Scientist: The target is the type II toxin-antitoxin system YafQ family toxin from Agrilactobacillus fermenti.

Target sequence: MIIKRANSFKRQYKKLKKSGYNMTLLDQAIAAVYYNDRPILKKLKDHPLRGKFNGDRELHIQGDWLLRYNIDADRLTLLLLATGTHRNVLGIE

Starting binder: QDDDDDDDDDDDDDFEGTRLQISIAMYFLQKKLGRGSPLSHSTLAELRDELSAALAALNSPDFVNEYEDDPDYGRIKKRAESLLAILEALLAQ

Folding the sequences together gives this model.
């Protein structure tokens, strides 16, 4: 499976790293998605999104820290779309 | 020009994408070996090929020139080399 990172995810990643967040937790969450580690994904409250983000999924890394992603099964591609607070991941409504 | 994130993201994308691939492979291998589960020869070969490609990227002149003084570069390269040695040993069985 190929991993692609959206520009928004790249920017948000850099901001979290500079702010001193534990980026190992993000790596572990991405690995759990990549290998479909269901016990870990359940612990992280992994679930589908609706509406504007229909087709995407999100999980909770810790506290208010989210990862939004999408799996394109036809292309065997994991798309990392956004990470950070609810505002950063889901936009300002 | 410094506002053109695509140029900066291209350089950072290559390294961070490579680092993430190695971290994911490491997570998977550690989890499977911790469970005592045997990995199929085809799974080991896929991991070996992915890790070899990641190491080739890290060893490219662009990565070496850009990142050789970054402590994360040396650490990730050493980890990838150790994982590849483990995979080659497992494939030789």

All structures and binding effects here are inferred by computation, not measured.

What does D12→Q do in the binder?

Colleague: The modelled interaction is essentially unchanged. In a binder loop, D12 lies against target K14 and forms a salt bridge with it, whereas glutamine only grazes target K17. That bridge seems dispensable, and the parent sequence stays as it is.

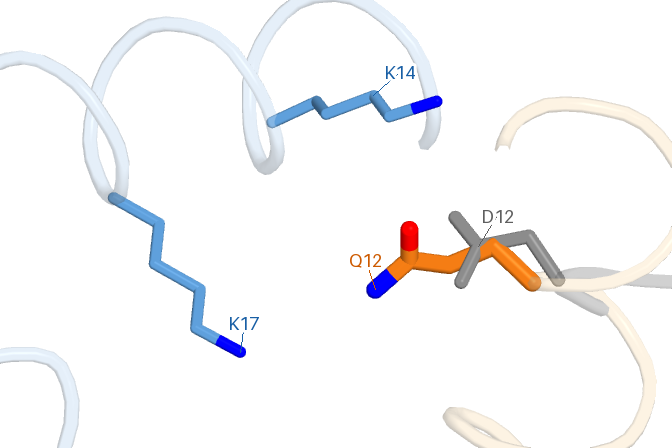
D12→Q beside target K14 and K17, with the old side chain gray, the new one orange and target residues blue. Here and below, any dashes link polar atoms that lie close in one sampled model; the text counts only contacts that most of the models share.

Scientist: What about I24→Y, in the binder's first helix?

Colleague: It is computed to be highly unfavorable. Isoleucine nestles against target A31, Y34 and Y35, while the tyrosine design has no reliable predicted placement. The ring is probably too bulky for that hydrophobic patch.

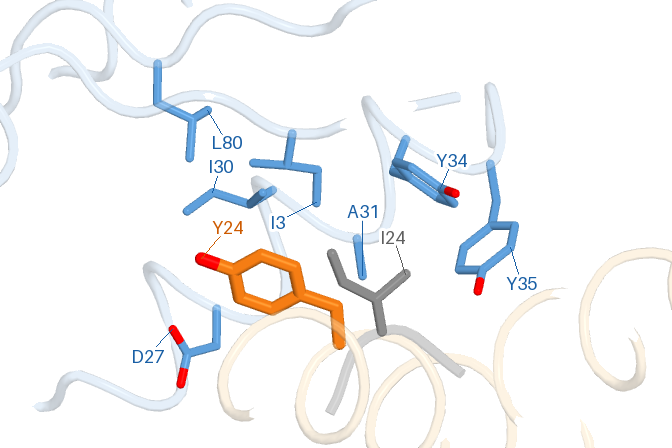
I24→Y amid target residues including A31, Y34 and Y35.

Scientist: And S23→P next door?

Colleague: The modelled interaction gets much weaker. Serine only brushes target D27, yet with proline the binder cannot be placed confidently. Proline lacks the backbone hydrogen that a helix relies on, so it may distort this one.

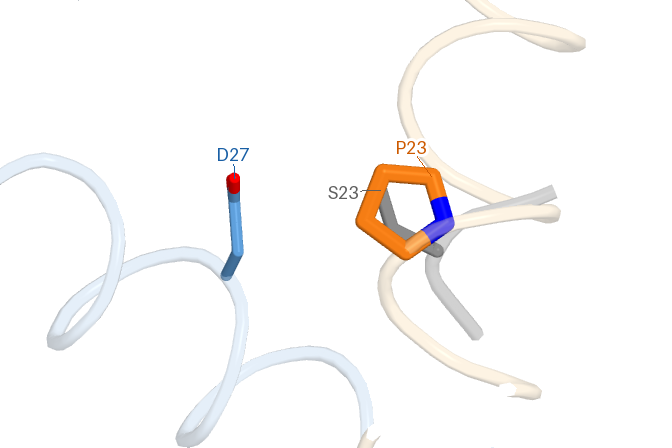
S23→P near target D27.

Scientist: How does D13→E fare, early in that helix?

Colleague: It is computed to be neutral. Aspartate hydrogen-bonds through its backbone to target R5 and pairs with target K10. Glutamate holds no lasting contact, but binder D14 gains a salt bridge to target R5, which may compensate. The mutation is not kept.

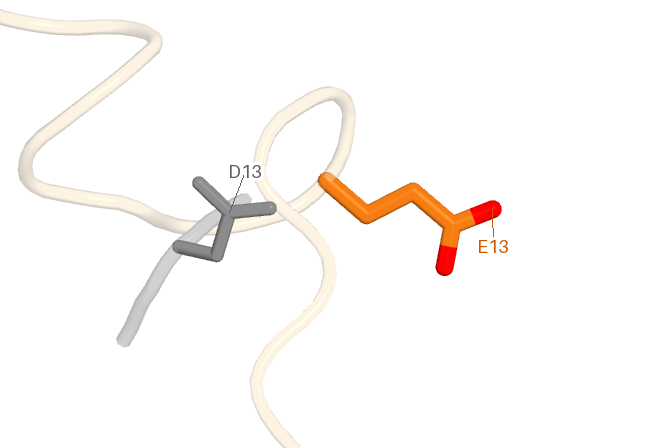
D13→E, with the old binder overlaid on the new pose and no target residue close enough to draw.

Scientist: What happens with R19→K, on the same helix?

Colleague: The modelled interaction weakens. Arginine hydrogen-bonds to target Y13 and makes a salt bridge with target D27. Lysine does neither, and its positive charge sits near target K17. Arginine's reach and branched tip apparently matter beyond its charge.

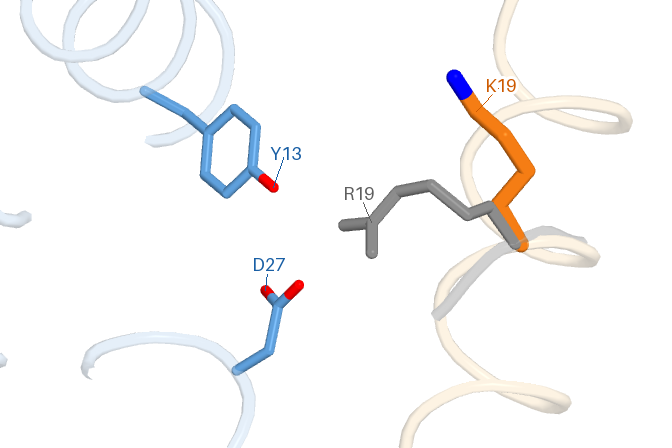
R19→K with target Y13 and D27.

Scientist: And D14→F/R19→L/F28→L together?

Colleague: That design is computed to be very unfavorable, with no dependable bound arrangement. In the parent sequence, D14 has no stable contact, R19 links target Y13 and D27, and F28 rests on target Y35. Leucine cannot replace arginine's polar bonds, but the blame cannot be divided among these first-helix mutations.

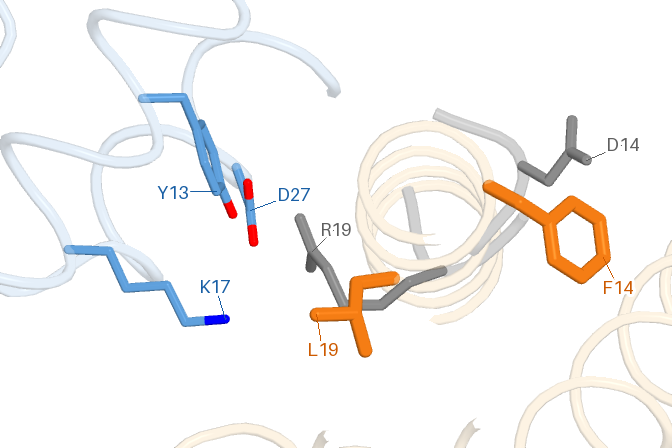
R19→L and D14→F with target Y13, K17 and D27.

Scientist: What does D13→Y give?

Colleague: Little changes in the modelled interaction, so D13 stays. As with glutamate, this position's contacts with target R5 and K10 disappear while binder D14 pairs with R5. The neighboring aspartate seems able to stand in.

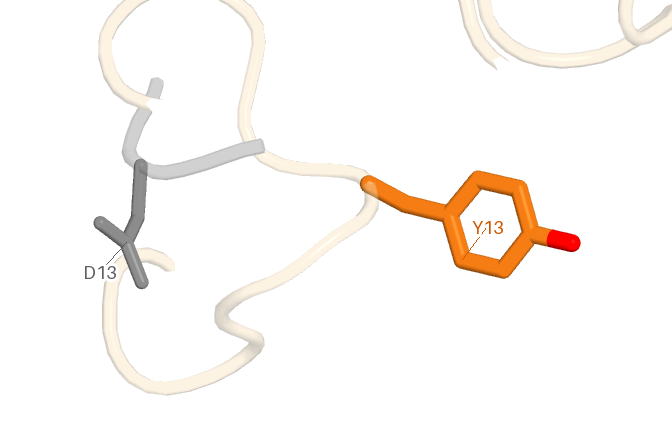
D13→Y, with the old binder superposed on the new pose and no target residue within drawing range.

Scientist: How about L20→F/K31→D/E50→R?

Colleague: The modelled interaction becomes far weaker, and the binder's position is uncertain. Binder L20 fits against target I3 and I30, binder K31 pairs with target D37, and binder E50, on the second helix, skims target Y34. Phenylalanine might crowd its site and aspartate might repel D37, though neither is tested alone.

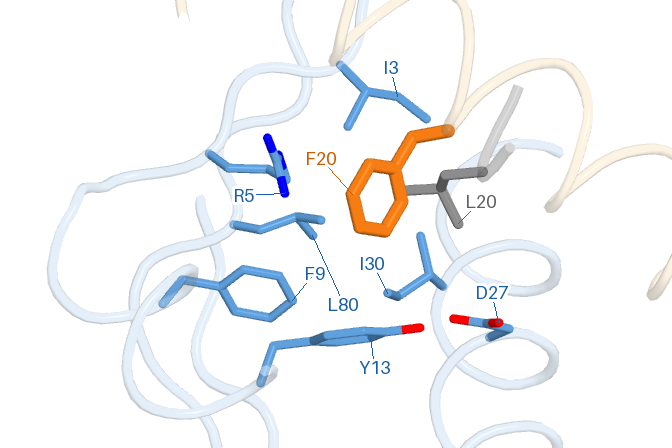
L20→F among target residues including I3, F9, I30 and L80.

Scientist: What about Y27→V, in the first helix?

Colleague: The modelled interaction gets stronger, and this becomes the parent sequence. Tyrosine touches target A31 and hydrogen-bonds to target D37. Valine gives up that bond and sits against target Q28 and A31. Binder S23 gains a hydrogen bond to target D27, and binder K31 meets target I40, suggesting that the smaller side chain lets the helices settle together.

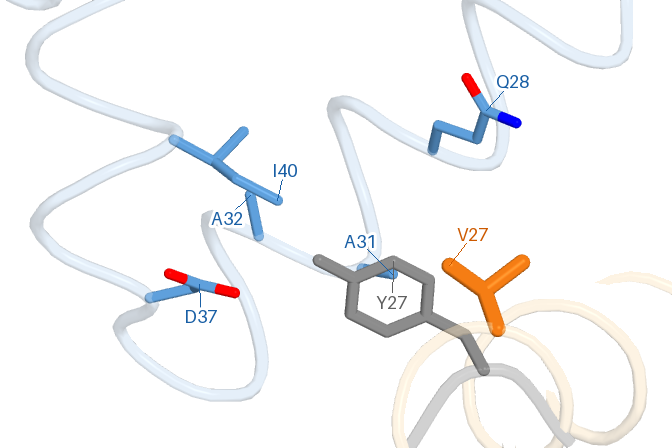
Y27→V with target Q28, A31, A32, D37 and I40.

Scientist: And V27→P from there?

Colleague: It is computed to be strongly unfavorable. Proline loses valine's hold on target Q28 and A31. Binder S23 also loses its bond to target D27, and binder L47, on the second helix, its packing with target Y35. Helix distortion is again plausible.

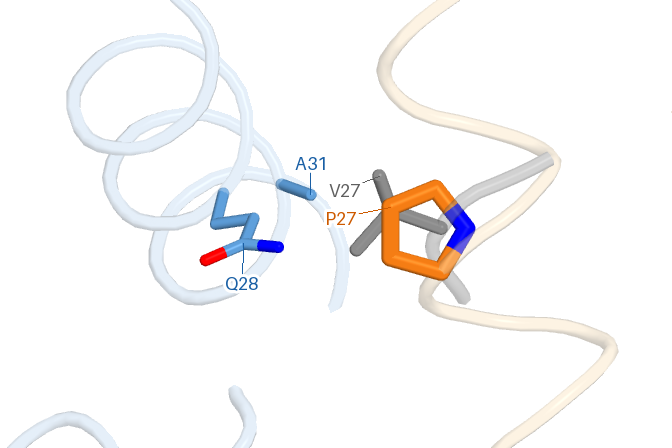
V27→P beside target Q28 and A31.

Scientist: What comes of E16→W/R19→M/L47→Q?

Colleague: A much weaker modelled interaction. Binder E16, in the first helix, lies along target R5 and Y13 and hydrogen-bonds to Y13. Tryptophan keeps the packing and adds target K14, but drops the bond. Methionine loses arginine's links to target Y13 and D27, and glutamine scarcely reaches target Y35. Any of these losses could contribute.

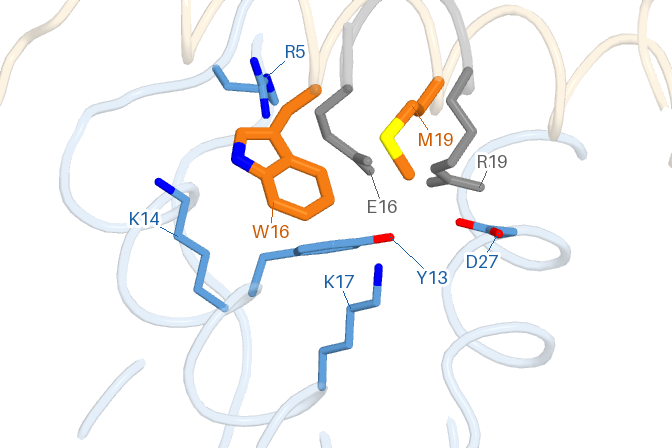
E16→W and R19→M with target R5, Y13, K14, K17 and D27.

Scientist: And E16→P/I24→R/E50→T?

Colleague: The combination is computed to be very unfavorable, and no trustworthy pose emerges. It puts proline in a helix, brings a charge to the hydrophobic patch of target I30, A31, Y34 and Y35, and replaces a glutamate that hydrogen-bonds to Y34. Their separate effects are unknown.

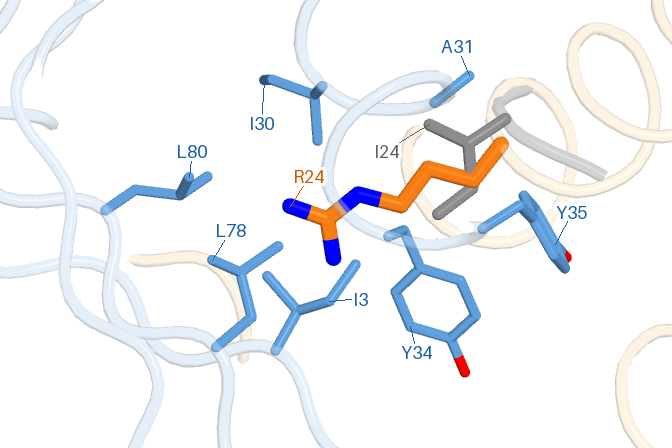
I24→R laid onto the earlier design's pose, among target residues including I30, A31, Y34 and Y35.

Scientist: What does I24→V do?

Colleague: It makes the modelled interaction weaker. Valine, one carbon shorter, still meets target A31, Y34 and Y35 but misses I30. Packing also lapses between binder V27 and target Q28, and between binder L47 and target Y35. The site appears to need isoleucine's full length.

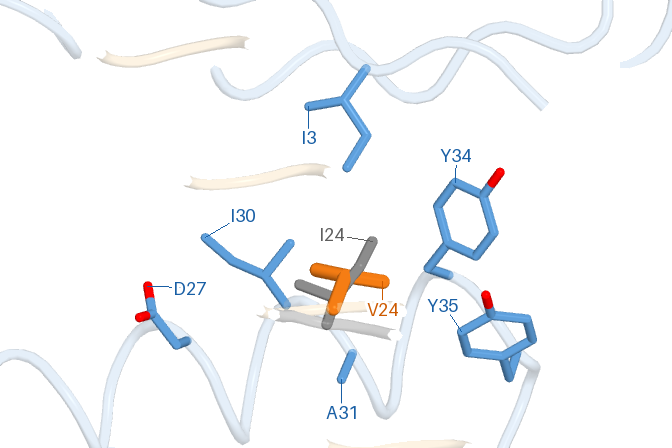
I24→V with target I3, D27, I30, A31, Y34 and Y35.

Scientist: How does G17→L/A25→S/F28→E fare, all in the first helix?

Colleague: It is computed to be unfavorable. Leucine gains contact with target I3, serine grazes target Y35 as alanine does, and glutamate lies on Y35 in phenylalanine's place. However, binder V27, K31 and L47 lose their packing with target Q28, I40 and Y35, respectively. The fit seems looser, with no single mutation clearly responsible.

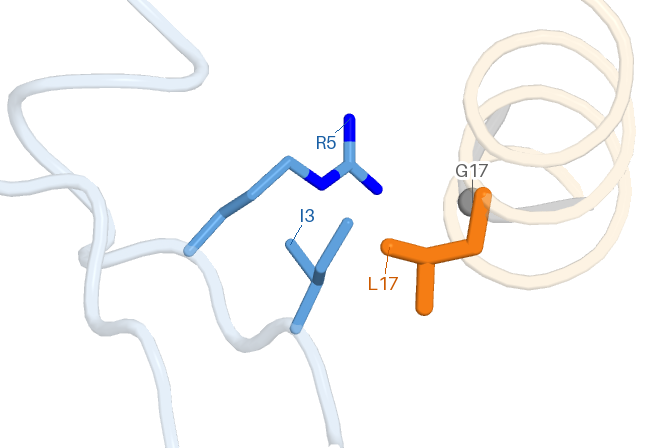
G17→L near target I3 and R5.

Scientist: And E16→Y/I24→S/E50→R?

Colleague: The modelled interaction weakens greatly, and the binder shifts. Tyrosine meets target I3, R5 and L80, leaving Y13. Serine hardly reaches isoleucine's patch, and arginine rests on target Y35 instead of bonding to Y34. Despite some new contacts, binder D13 loses its bridge to target K10, and binder R19 its bond to target Y13. These mutations may jointly unseat the helix.

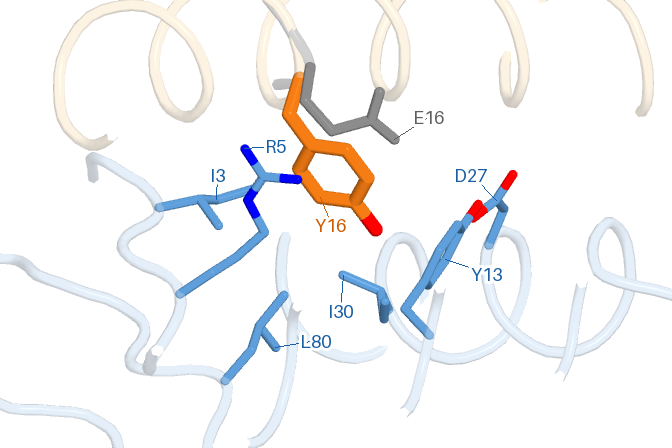
E16→Y, with the old binder overlaid on the new pose, near target residues including I3, R5, Y13 and L80.

Scientist: What about K31→R, later in the first helix?

Colleague: It is computed to be favorable and joins the parent sequence. Lysine pairs with target D37 and touches target I40. Arginine keeps the I40 contact and hydrogen-bonds to the backbone of target Q28, while binder R35 takes over the D37 salt bridge. The gain plausibly comes from adding a bond while D37 still has a partner.

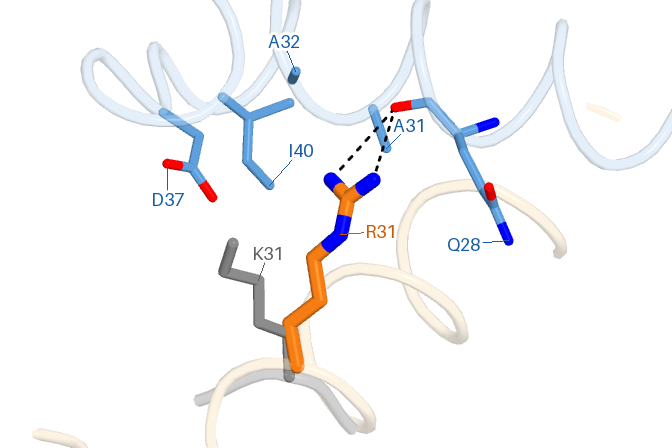
K31→R with target Q28, A31, A32, D37 and I40.

Scientist: What does I24→V do in this parent sequence?

Colleague: Here the modelled interaction gets much weaker. Valine again misses target I30, and target Y35 loses both its packing with binder L47 and a hydrogen bond with binder E50. Isoleucine may thus also help seat the second helix.

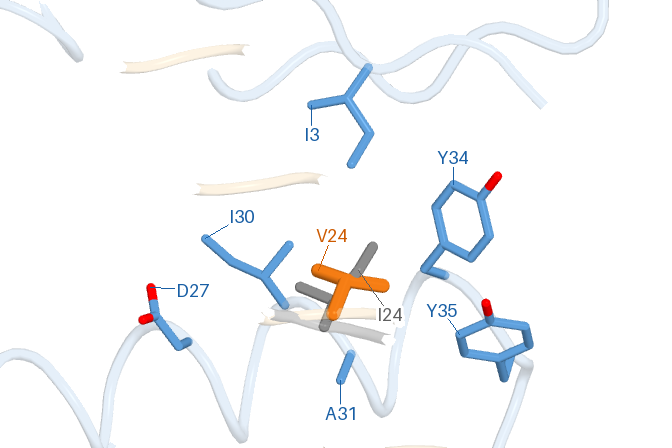
I24→V amid target residues including I30, A31, Y34 and Y35.

Scientist: And G17→H?

Colleague: The modelled interaction stays about level, and glycine is retained. Glycine only skims target R5, and histidine makes similarly faint contact with target I3 and R5. Binder Q21 loses a hydrogen bond to target Y34 without evident cost.

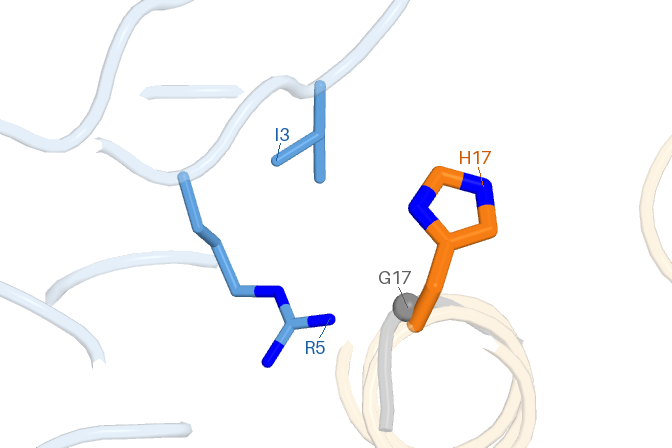
G17→H beside target I3 and R5.

Scientist: How about D9→G/D10→Y/V27→I?

Colleague: The modelled interaction strengthens, and all three mutations are kept. Binder loop positions 9 and 10 have no persistent contact in either the parent sequence or this design. Isoleucine preserves valine's contacts with target Q28 and A31 and extends to target D27. That added packing is a plausible cause, but the loop mutations could contribute too.

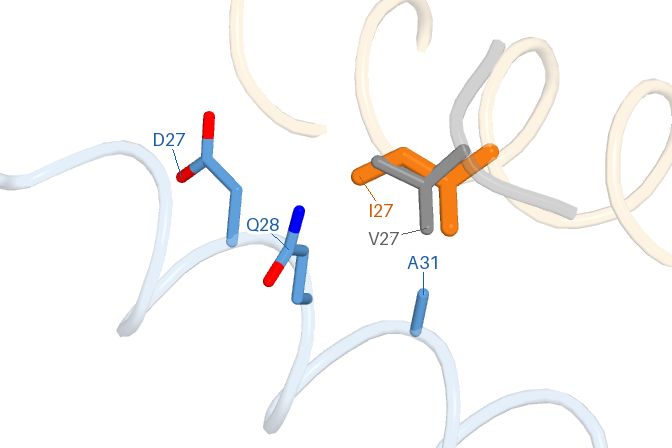
V27→I with target D27, Q28 and A31.

Scientist: Which design is best overall?

Colleague: The one carrying D9→G/D10→Y/Y27→I/K31→R relative to the start. Its modelled interaction is far stronger than the starting binder's, and its interface is confidently predicted.

Final sequence: QDDDDDDDGYDDDDFEGTRLQISIAMIFLQRKLGRGSPLSHSTLAELRDELSAALAALNSPDFVNEYEDDPDYGRIKKRAESLLAILEALLAQ

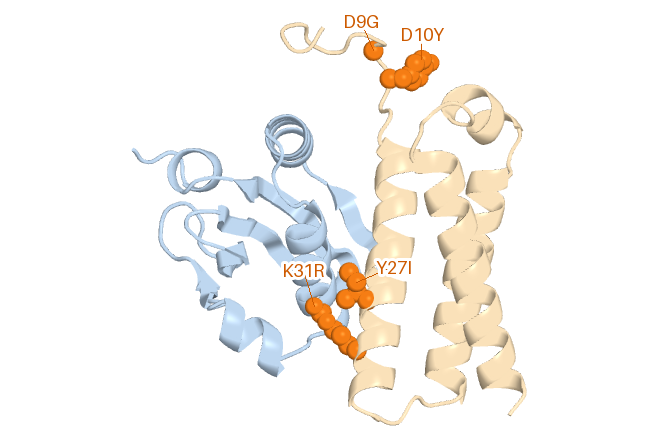
The whole final complex, with the target pale blue, the binder pale orange and side chains that differ from the start as orange spheres.

Scientist: So what does this target want from a binder?

Colleague: The predictions favor an unbroken helix with a closely fitted hydrophobic face. Binder I24 is central, against target I30, A31, Y34 and Y35. Around it, binder L20 meets target I3 and I30, and binder F28 and L47 rest on target Y35. At binder position 27, a branched aliphatic side chain is preferred to tyrosine.

Among polar contacts, they favor arginine at binder position 19, for target Y13 and D27, and at 31, for the backbone of target Q28. Binder E16, S23 and R35 add bonds to target Y13, D27 and D37, respectively. Binder positions 12, 13 and 17 tolerate the single mutations tried.

The predictions argue against proline at binder positions 23 or 27, lysine at 19, and either shortening I24 or replacing it with a bulky ring.